# Tuning a nanobody against an Enterococcus rivorum DUF3958 protein

The surface this nanobody covers is formed by two helical stretches of a DUF3958 family protein from Enterococcus rivorum. It mixes hydrophobic side chains with polar and charged ones, notably glutamates.

Target sequence: MKADREKEEYRFRSMITRAQEDQELNKRRQRNLQEQQEEIYIVAQKEQQLYAETISYAEEGERGYFQESMDESQWLSRKIQEELSKQQEALQGGYRNLMKQEEELLFQRQKRWQGEESNES

Starting nanobody: QVQLQESGGGLVQAGGSLRLSCAASGSISSFFLSGWYRQAPGKEREFVAAIINEVVTIYADSVKGRFTISRDNAKNTVYLQMNSLKPEDTAVYYCAVSQGRIIQFDYWGQGTQVTVSS

A model of the two together, with the target as the first chain:
């Protein structure tokens, strides 16, 4: 009886610990993604600024080529930002789900303690 | 100077799979963007997939869900896993890398032929 309940309590603690570890891993992934977003933004801004400067120096016959390159850079930069936003939202949603999992485990553990008190008292 | 060598191309039946590799050698610093392009006879070179800083992957709509780009930094190698291949995937596949730009790649490979028979 007590040994079985001690094993069940150990299993709850293990599951809760794993949920907390998964939450921390998710937070690390969110921080890393944010750092990548900042780096990519800086590179994109520098590239677009370089094209704008190149266009300002270009002879009239060359401007169309550099304008097309700038347009392509802007398009790909938008695609990258869209993908980054999707990944950010997915990580945030995953974090919320991990918090709900921990909350449910804590609730079930509390119910077993309350049931234990009722049976033994 | 950086040299890129593609491998893993060949002839495959529709529905099959191939894995392309792009090995980089020479004077190498970190790569910002690595990508795959393809060119079928009589067509313009088209974008297939890119990986930016090992975090962001972008795919052309025509290959999304079938192709997966990945990178092994220890080997300086970029991979393209191609599944559920179709005859319209037939092309010469080129890898390209950039050290600090998004669309003007610094280095291009020689290309590898992929042929998908019906």
């Amino acid at each position: 009886m007590k040994a079985d309940r001690e094993k069940e309590e150990y299993r709850f603690r293990s599951m809760i610990t794993r949920a907390q570890e998964d939450q921390e891993l998710n937070k690390r992934r969110q921080r890393n993604l944010q750092e990548q977003q900042e780096e990519i933004y800086i590179v994109a801004q520098k590239e677009q600024q370089l094209y704008a400067e190149t266009i300002s120096y270009a002879e009239e016959g060359e401007r169309g080529y550099f304008q097309e390159s700038m347009d392509e850079s802007q398009w790909l930069s938008r695609k990258i930002q869209e993908e980054l936003s999707k990944q950010q939202e997915a990580l945030q949603g995953g974090y919320r789900n991990l918090m709900k999992q921990e909350e449910e485990l804590l609730f079930q553990r509390q119910k077993r303690w309350q049931g234990e008190e009722s049976n033994e008292s | 100077q950086v040299q890129l060598q593609e491998s893993g191309g060949g002839l495959v039946q529709a529905g099959g799979s191939l894995r392309l590799s792009c090995a980089a050698s020479g004077s190498i610093s970190s790569f910002f963007l690595s990508g795959w392009y393809r060119q079928a006879p009589g067509k313009e070179r088209e974008f297939v997939a890119a990986i930016i800083n090992e975090v962001v992957t972008i795919y052309a709509d025509s290959v999304k869900g079938r192709f997966t780009i990945s990178r092994d930094n220890a080997k300086n190698t970029v991979y393209l896993q191609m599944n559920s291949l179709k005859p319209e995937d037939t092309a010469v596949y080129y890898c390209a890398v950039s050290q600090g730009r998004i669309i003007q790649f610094d280095y291009w490979g020689q290309g590898t032929q992929v042929t998908v028979s019906s």

No binding was measured; every structure and outcome here is a computed prediction. Residues are numbered sequentially along each chain, not by an antibody scheme. Each variant is built on and compared with the incumbent, the best design so far. Substitutions are always in the binder.

## I52Y

In CDR2, I52 rests against the target's I40 and I80. Suppose someone swapped in tyrosine. Would that be an upgrade for binding?

Result: Yes, a large predicted upgrade, and this variant becomes the incumbent. Tyrosine keeps both contacts and adds hydrogen bonds to the target's E39 and Q36 backbone, although binder N53 loses its bonds to those residues. A ring with a polar tip seems to suit this boundary between hydrophobic and polar surface.

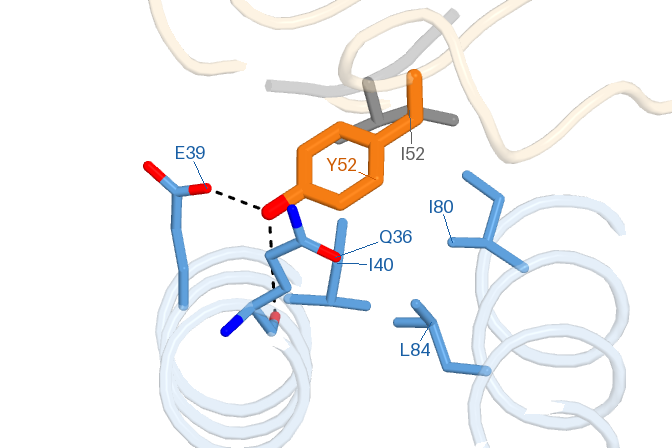
I52Y near target Q36, E39, I40 and I80, with the old side chain gray, the new one orange and target residues blue. These views use one predicted model apiece and draw its polar contacts as dashes; the text follows the consensus of the predictions, so the two can differ.

## L33Y

L33, in CDR1, only brushes the target's L76 and I80. Does tyrosine here improve recognition?

Result: No, predicted recognition worsens sharply. The ring grazes target I40 and V43 instead, and binder Y52 loses its hydrogen bonds. The extra bulk probably disturbs the neighboring loop.

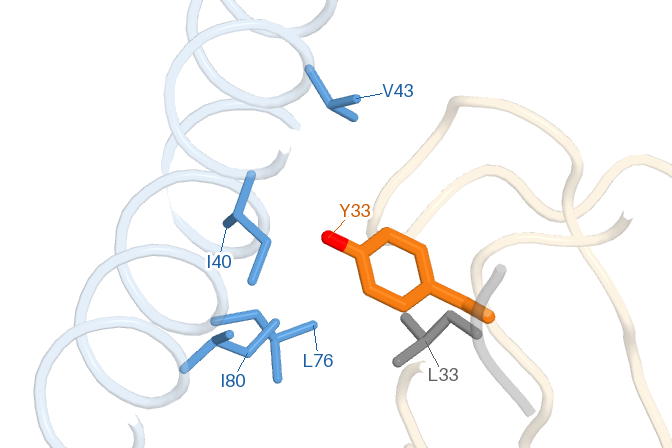
L33Y with target I40, V43, L76 and I80.

## V56E

V56, in CDR2, lies against the target's I80, E83 and L84. Is glutamate a neutral change?

Result: No, it is predicted to be highly detrimental, and the binder can no longer be placed reliably. A negative charge is plausibly unwelcome beside two hydrophobic residues and another glutamate.

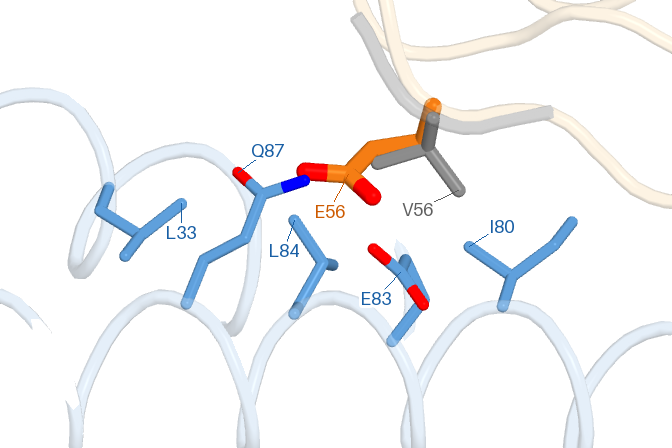
V56E laid onto the earlier design's pose, near target I80, E83 and L84.

## I103H

In CDR3, I103 touches the target's Y51, E72 and S73, while its backbone hydrogen-bonds to target E47. Does histidine raise, lower or preserve binding?

Result: It roughly preserves predicted binding, so the incumbent stays. Histidine keeps the backbone bond, trades target Y51 for S69 and hydrogen-bonds to E72. The gains and losses may cancel.

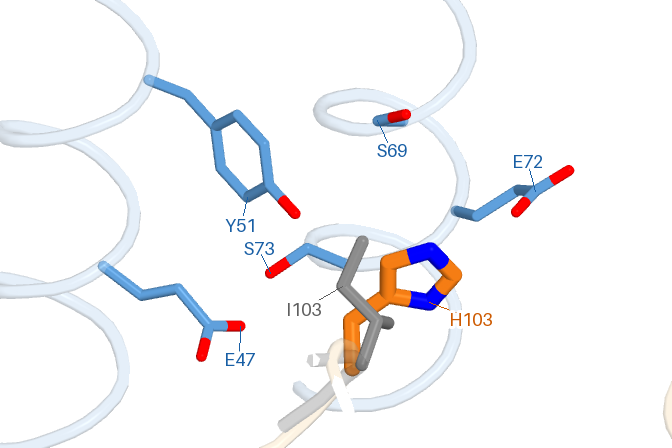
I103H with target E47, Y51, S69, E72 and S73.

## Q104W

Q104, in CDR3, contacts and hydrogen-bonds to the target's Y51. A colleague thinks tryptophan would bind more poorly. Is that so?

Result: No, predicted binding is comparable, and the substitution is not kept. Tryptophan still lies against Y51, without the hydrogen bond. Binder R101 gains a salt bridge to target E39, perhaps offsetting the hydrogen bonds lost here and elsewhere.

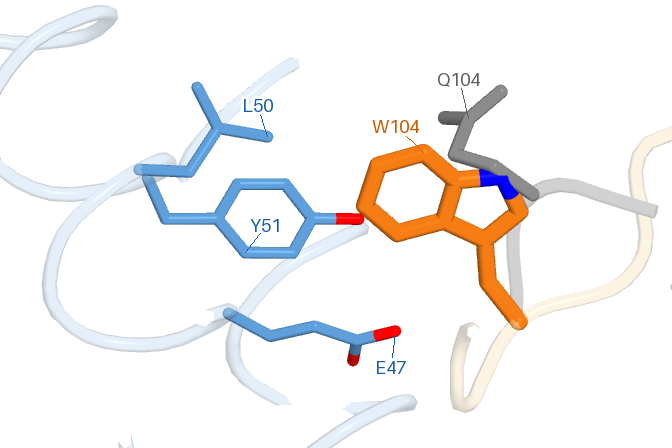
Q104W with target E47, L50 and Y51.

## I58Y

I58, in CDR2, nestles against the target's W75, L76, K79 and I80. Would swapping in tyrosine be an upgrade?

Result: No, a large predicted downgrade, with no dependable binding pose. The site may be too snug for a rigid ring.

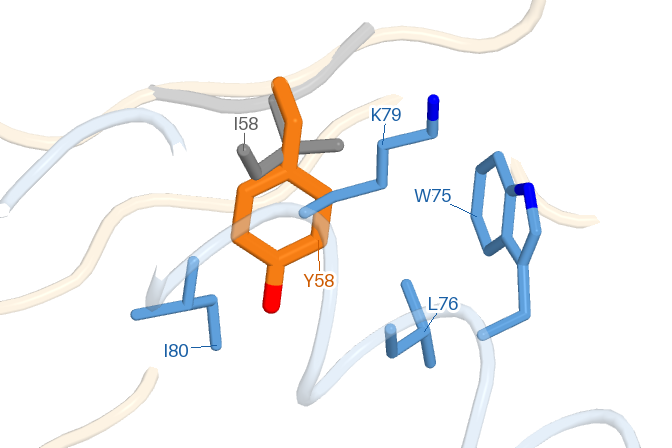
I58Y with target W75, L76, K79 and I80.

## L33I + Y52R + I103L

Binder L33 skims target L76 and I80. Y52 spans target Q36, E39, I40 and I80, and I103 meets E47, Y51, E72 and S73. Do isoleucine, arginine and leucine, respectively, improve recognition?

Result: No, predicted recognition is about the same, and none is kept. I33 sits more firmly on L76 and I80, R52 gives up packing for a salt bridge to E39, and L103 shifts toward target V43, A44 and S77. The individual effects cannot be separated.

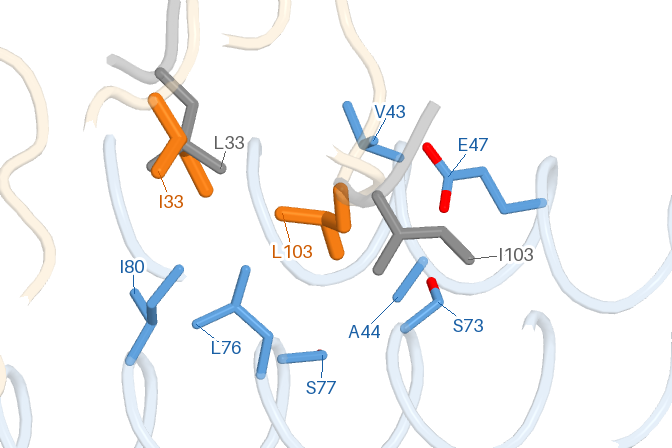
I103L and L33I with target V43, A44, E47, S73, L76, S77 and I80.

## E54G

E54, in CDR2, makes no lasting contact with the target. Is replacing it with glycine neutral?

Result: No, it is predicted to be beneficial, giving a new incumbent. Glycine makes no contact either. Elsewhere, binder L33 settles on target I80 and binder Y37 hydrogen-bonds to E72, while other bonds vanish. Contacts do not clearly explain the gain; easing the loop's turn or removing negative charge against an acidic target might.

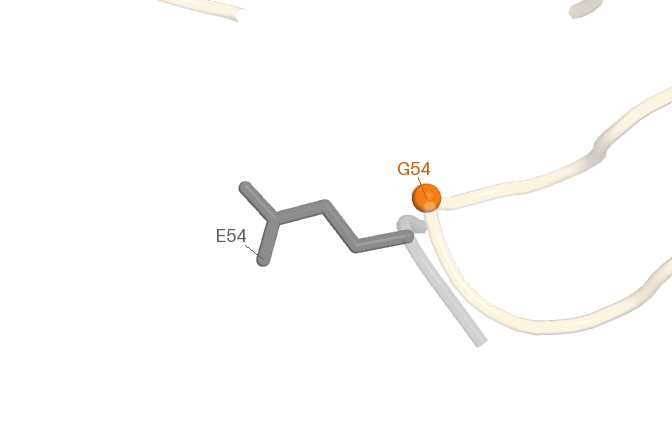
E54G, with no target residue close enough to draw.

## R101L

R101, in CDR3, lies along the target's E39 and V43 and forms a salt bridge with E39. Does leucine raise, lower or preserve binding?

Result: It lowers predicted binding. Leucine hardly reaches either residue, which suggests that arginine's length and charge are useful here.

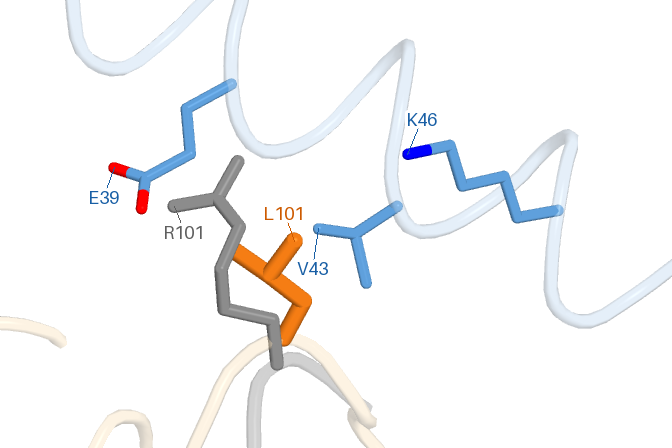
R101L with target E39, V43 and K46.

## L33P

Binder L33 now rests on the target's I80. Is a colleague right to expect poorer binding with proline?

Result: Yes, predicted binding is far poorer, and no convincing pose emerges. Proline removes a backbone hydrogen-bond donor and may distort the strand leaving CDR1.

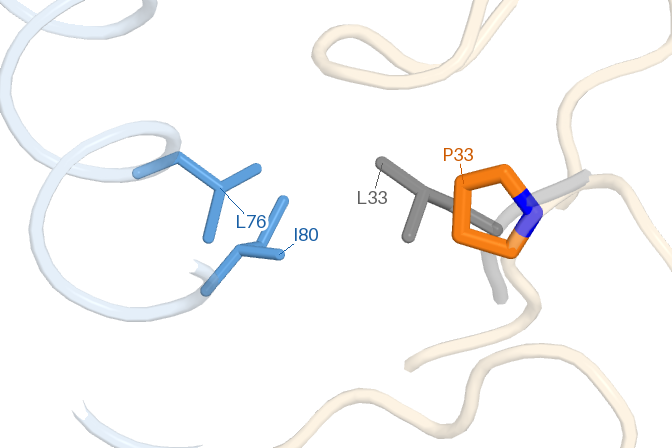
L33P with target L76 and I80.

## L33F + N53K + F105I

Binder L33 touches target I80, N53 in CDR2 grazes Q36, and F105 in CDR3 leans on L76. Suppose they became phenylalanine, lysine and isoleucine. Would that be an upgrade?

Result: No, a steep predicted downgrade. F33 moves to L76, I105 loses contact, and K53 forms a salt bridge with target E39 while binder Y52 loses its bond there. Another ring at 33 is a plausible suspect, but no single substitution can be blamed.

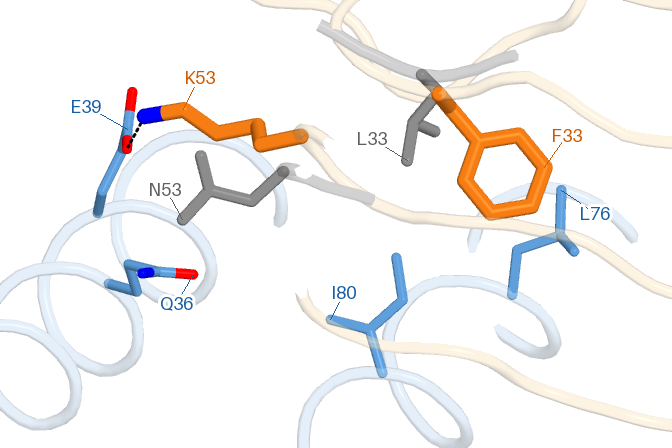
N53K and L33F with target Q36, E39, L76 and I80.

## R101Y

Binder R101 still pairs with the target's E39 and touches V43. Does tyrosine improve recognition?

Result: No, predicted recognition worsens. Like leucine, tyrosine makes only glancing contact with the two residues. Both uncharged replacements lose the salt bridge, strengthening the case for a positive charge here.

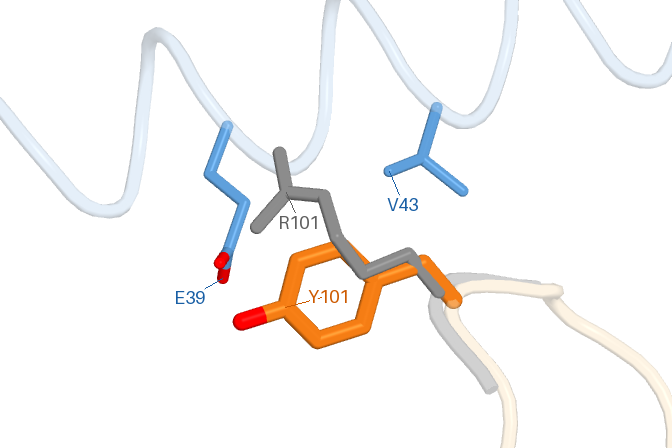
R101Y with target E39 and V43.

## I102S + Q104L + F105P

In CDR3, I102 now only brushes target V43 and E47. Q104 hydrogen-bonds to target Y51 and, through its backbone, E47, while F105 touches L76. Is changing them to serine, leucine and proline neutral?

Result: No, it is predicted to be beneficial, and all three enter the incumbent. L104 keeps the backbone bond and fits against target Y51, S69, E72 and S73. S102 remains marginal, and P105 has no stable contact. Broader packing at 104 or a stiffer loop could be responsible, but neither is isolated.

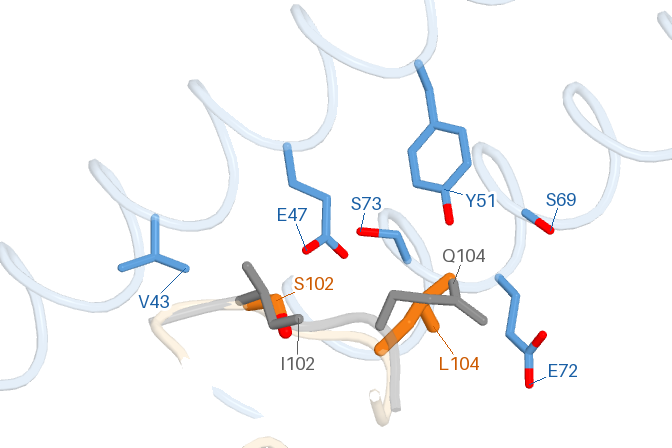
Q104L and I102S with target V43, E47, Y51, S69, E72 and S73.

## Y52I

Binder Y52 now touches the target's Q36 and I40 and hydrogen-bonds to E39. Does returning to isoleucine raise, lower or preserve binding?

Result: It lowers predicted binding. Isoleucine contacts target I40 and I80, and binder N53 recovers its bonds to Q36 and E39, but binder F32 and L33 lose packing. Tyrosine's longer reach again appears to fit better.

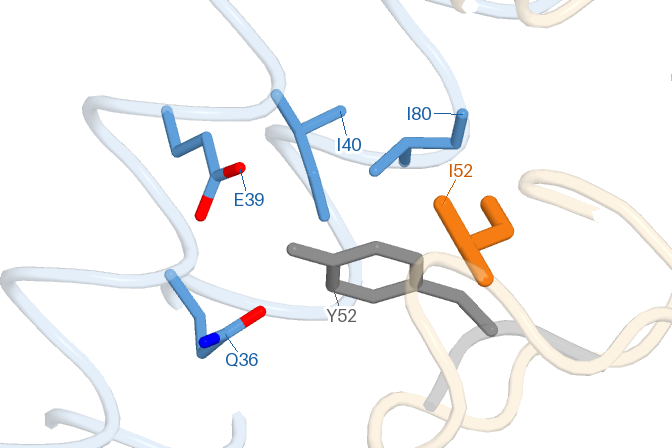
Y52I with target Q36, E39, I40 and I80.

## I58K

Binder I58 now lies on the target's K79 and I80. Would lysine bind more poorly, as a colleague suspects?

Result: Yes, far more poorly in the prediction, which finds no trustworthy pose. Lysine would probably put a positive charge beside K79 and cover I80 less well.

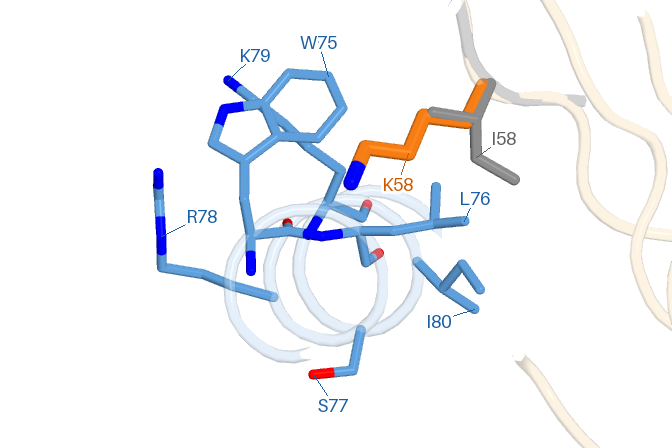
I58K laid onto the earlier design's pose, near target W75, L76, K79 and I80.

## I58M

Suppose binder I58, still against target K79 and I80, became methionine. Would that be an upgrade?

Result: No, a predicted downgrade, though milder than with tyrosine or lysine. Methionine keeps both contacts and reaches target E83, but binder F32, L33 and F47 each lose a contact. The site seems to prefer a compact, branched shape as well as hydrophobicity.

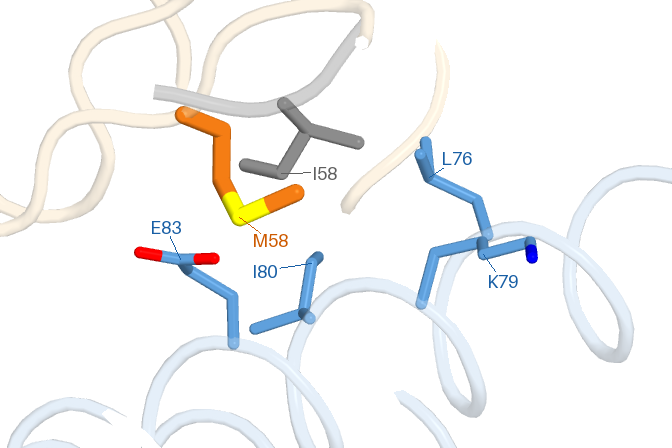
I58M with target L76, K79, I80 and E83.

## N53L

Binder N53 makes only light contact with the target's Q36. Does leucine improve recognition?

Result: No, predicted recognition is essentially unaffected, and the incumbent stays. Leucine settles against target Q36 and I40, but binder Y52 loses its contact with Q36 and its bond to E39. The neighbors may be competing for one patch.

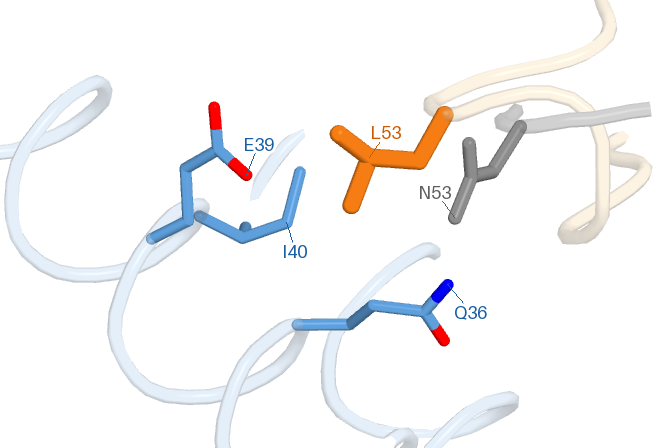
N53L with target Q36, E39 and I40.

## S102T

Binder S102 scarcely touches the target's V43 and E47. Is threonine a neutral change?

Result: Yes, it is predicted to be about neutral, and serine stays. Threonine's contact is just as faint, so its extra methyl group apparently has little to do.

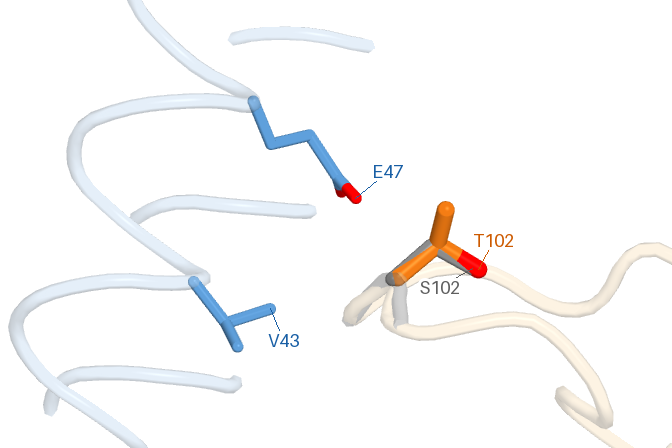
S102T with target V43 and E47.

## What this target wants from a binder

The best design carries I52Y + E54G + I102S + Q104L + F105P. Its modelled interface is confident, and it is predicted to bind far better than the starting nanobody.

Final sequence: QVQLQESGGGLVQAGGSLRLSCAASGSISSFFLSGWYRQAPGKEREFVAAIYNGVVTIYADSVKGRFTISRDNAKNTVYLQMNSLKPEDTAVYYCAVSQGRSILPDYWGQGTQVTVSS

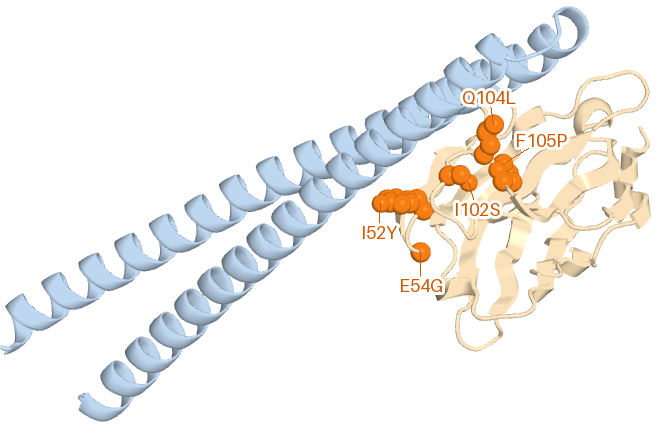
The whole final complex, with the target pale blue, the binder pale orange and side chains that differ from the start as orange spheres.

The predictions favor hydrophobic cover over the middle of the site. Binder F32 lies on target I40 and V43, and framework F47 on W75 and L76, though neither was varied. Compact aliphatic side chains suit the patch around target I80 and L84: leucine at binder position 33 (possibly isoleucine), valine at 56 and isoleucine at 58.

Around target E39, the predictions favor long side chains with polar ends: tyrosine at binder position 52 and arginine at 101. Binder I103 and L104 pack across both helical stretches while their backbones hydrogen-bond to target E47, and both positions tolerated other side chains. Glycine is favored over glutamate at binder position 54 despite making no contact, and positions 53 and 102 show some latitude.

The predictions argue against rings or proline at binder position 33, glutamate at 56, lysine or larger side chains at 58, and losing the charge at 101. A new contact alone is a poor guide, since several variants gained one while their neighbors lost others.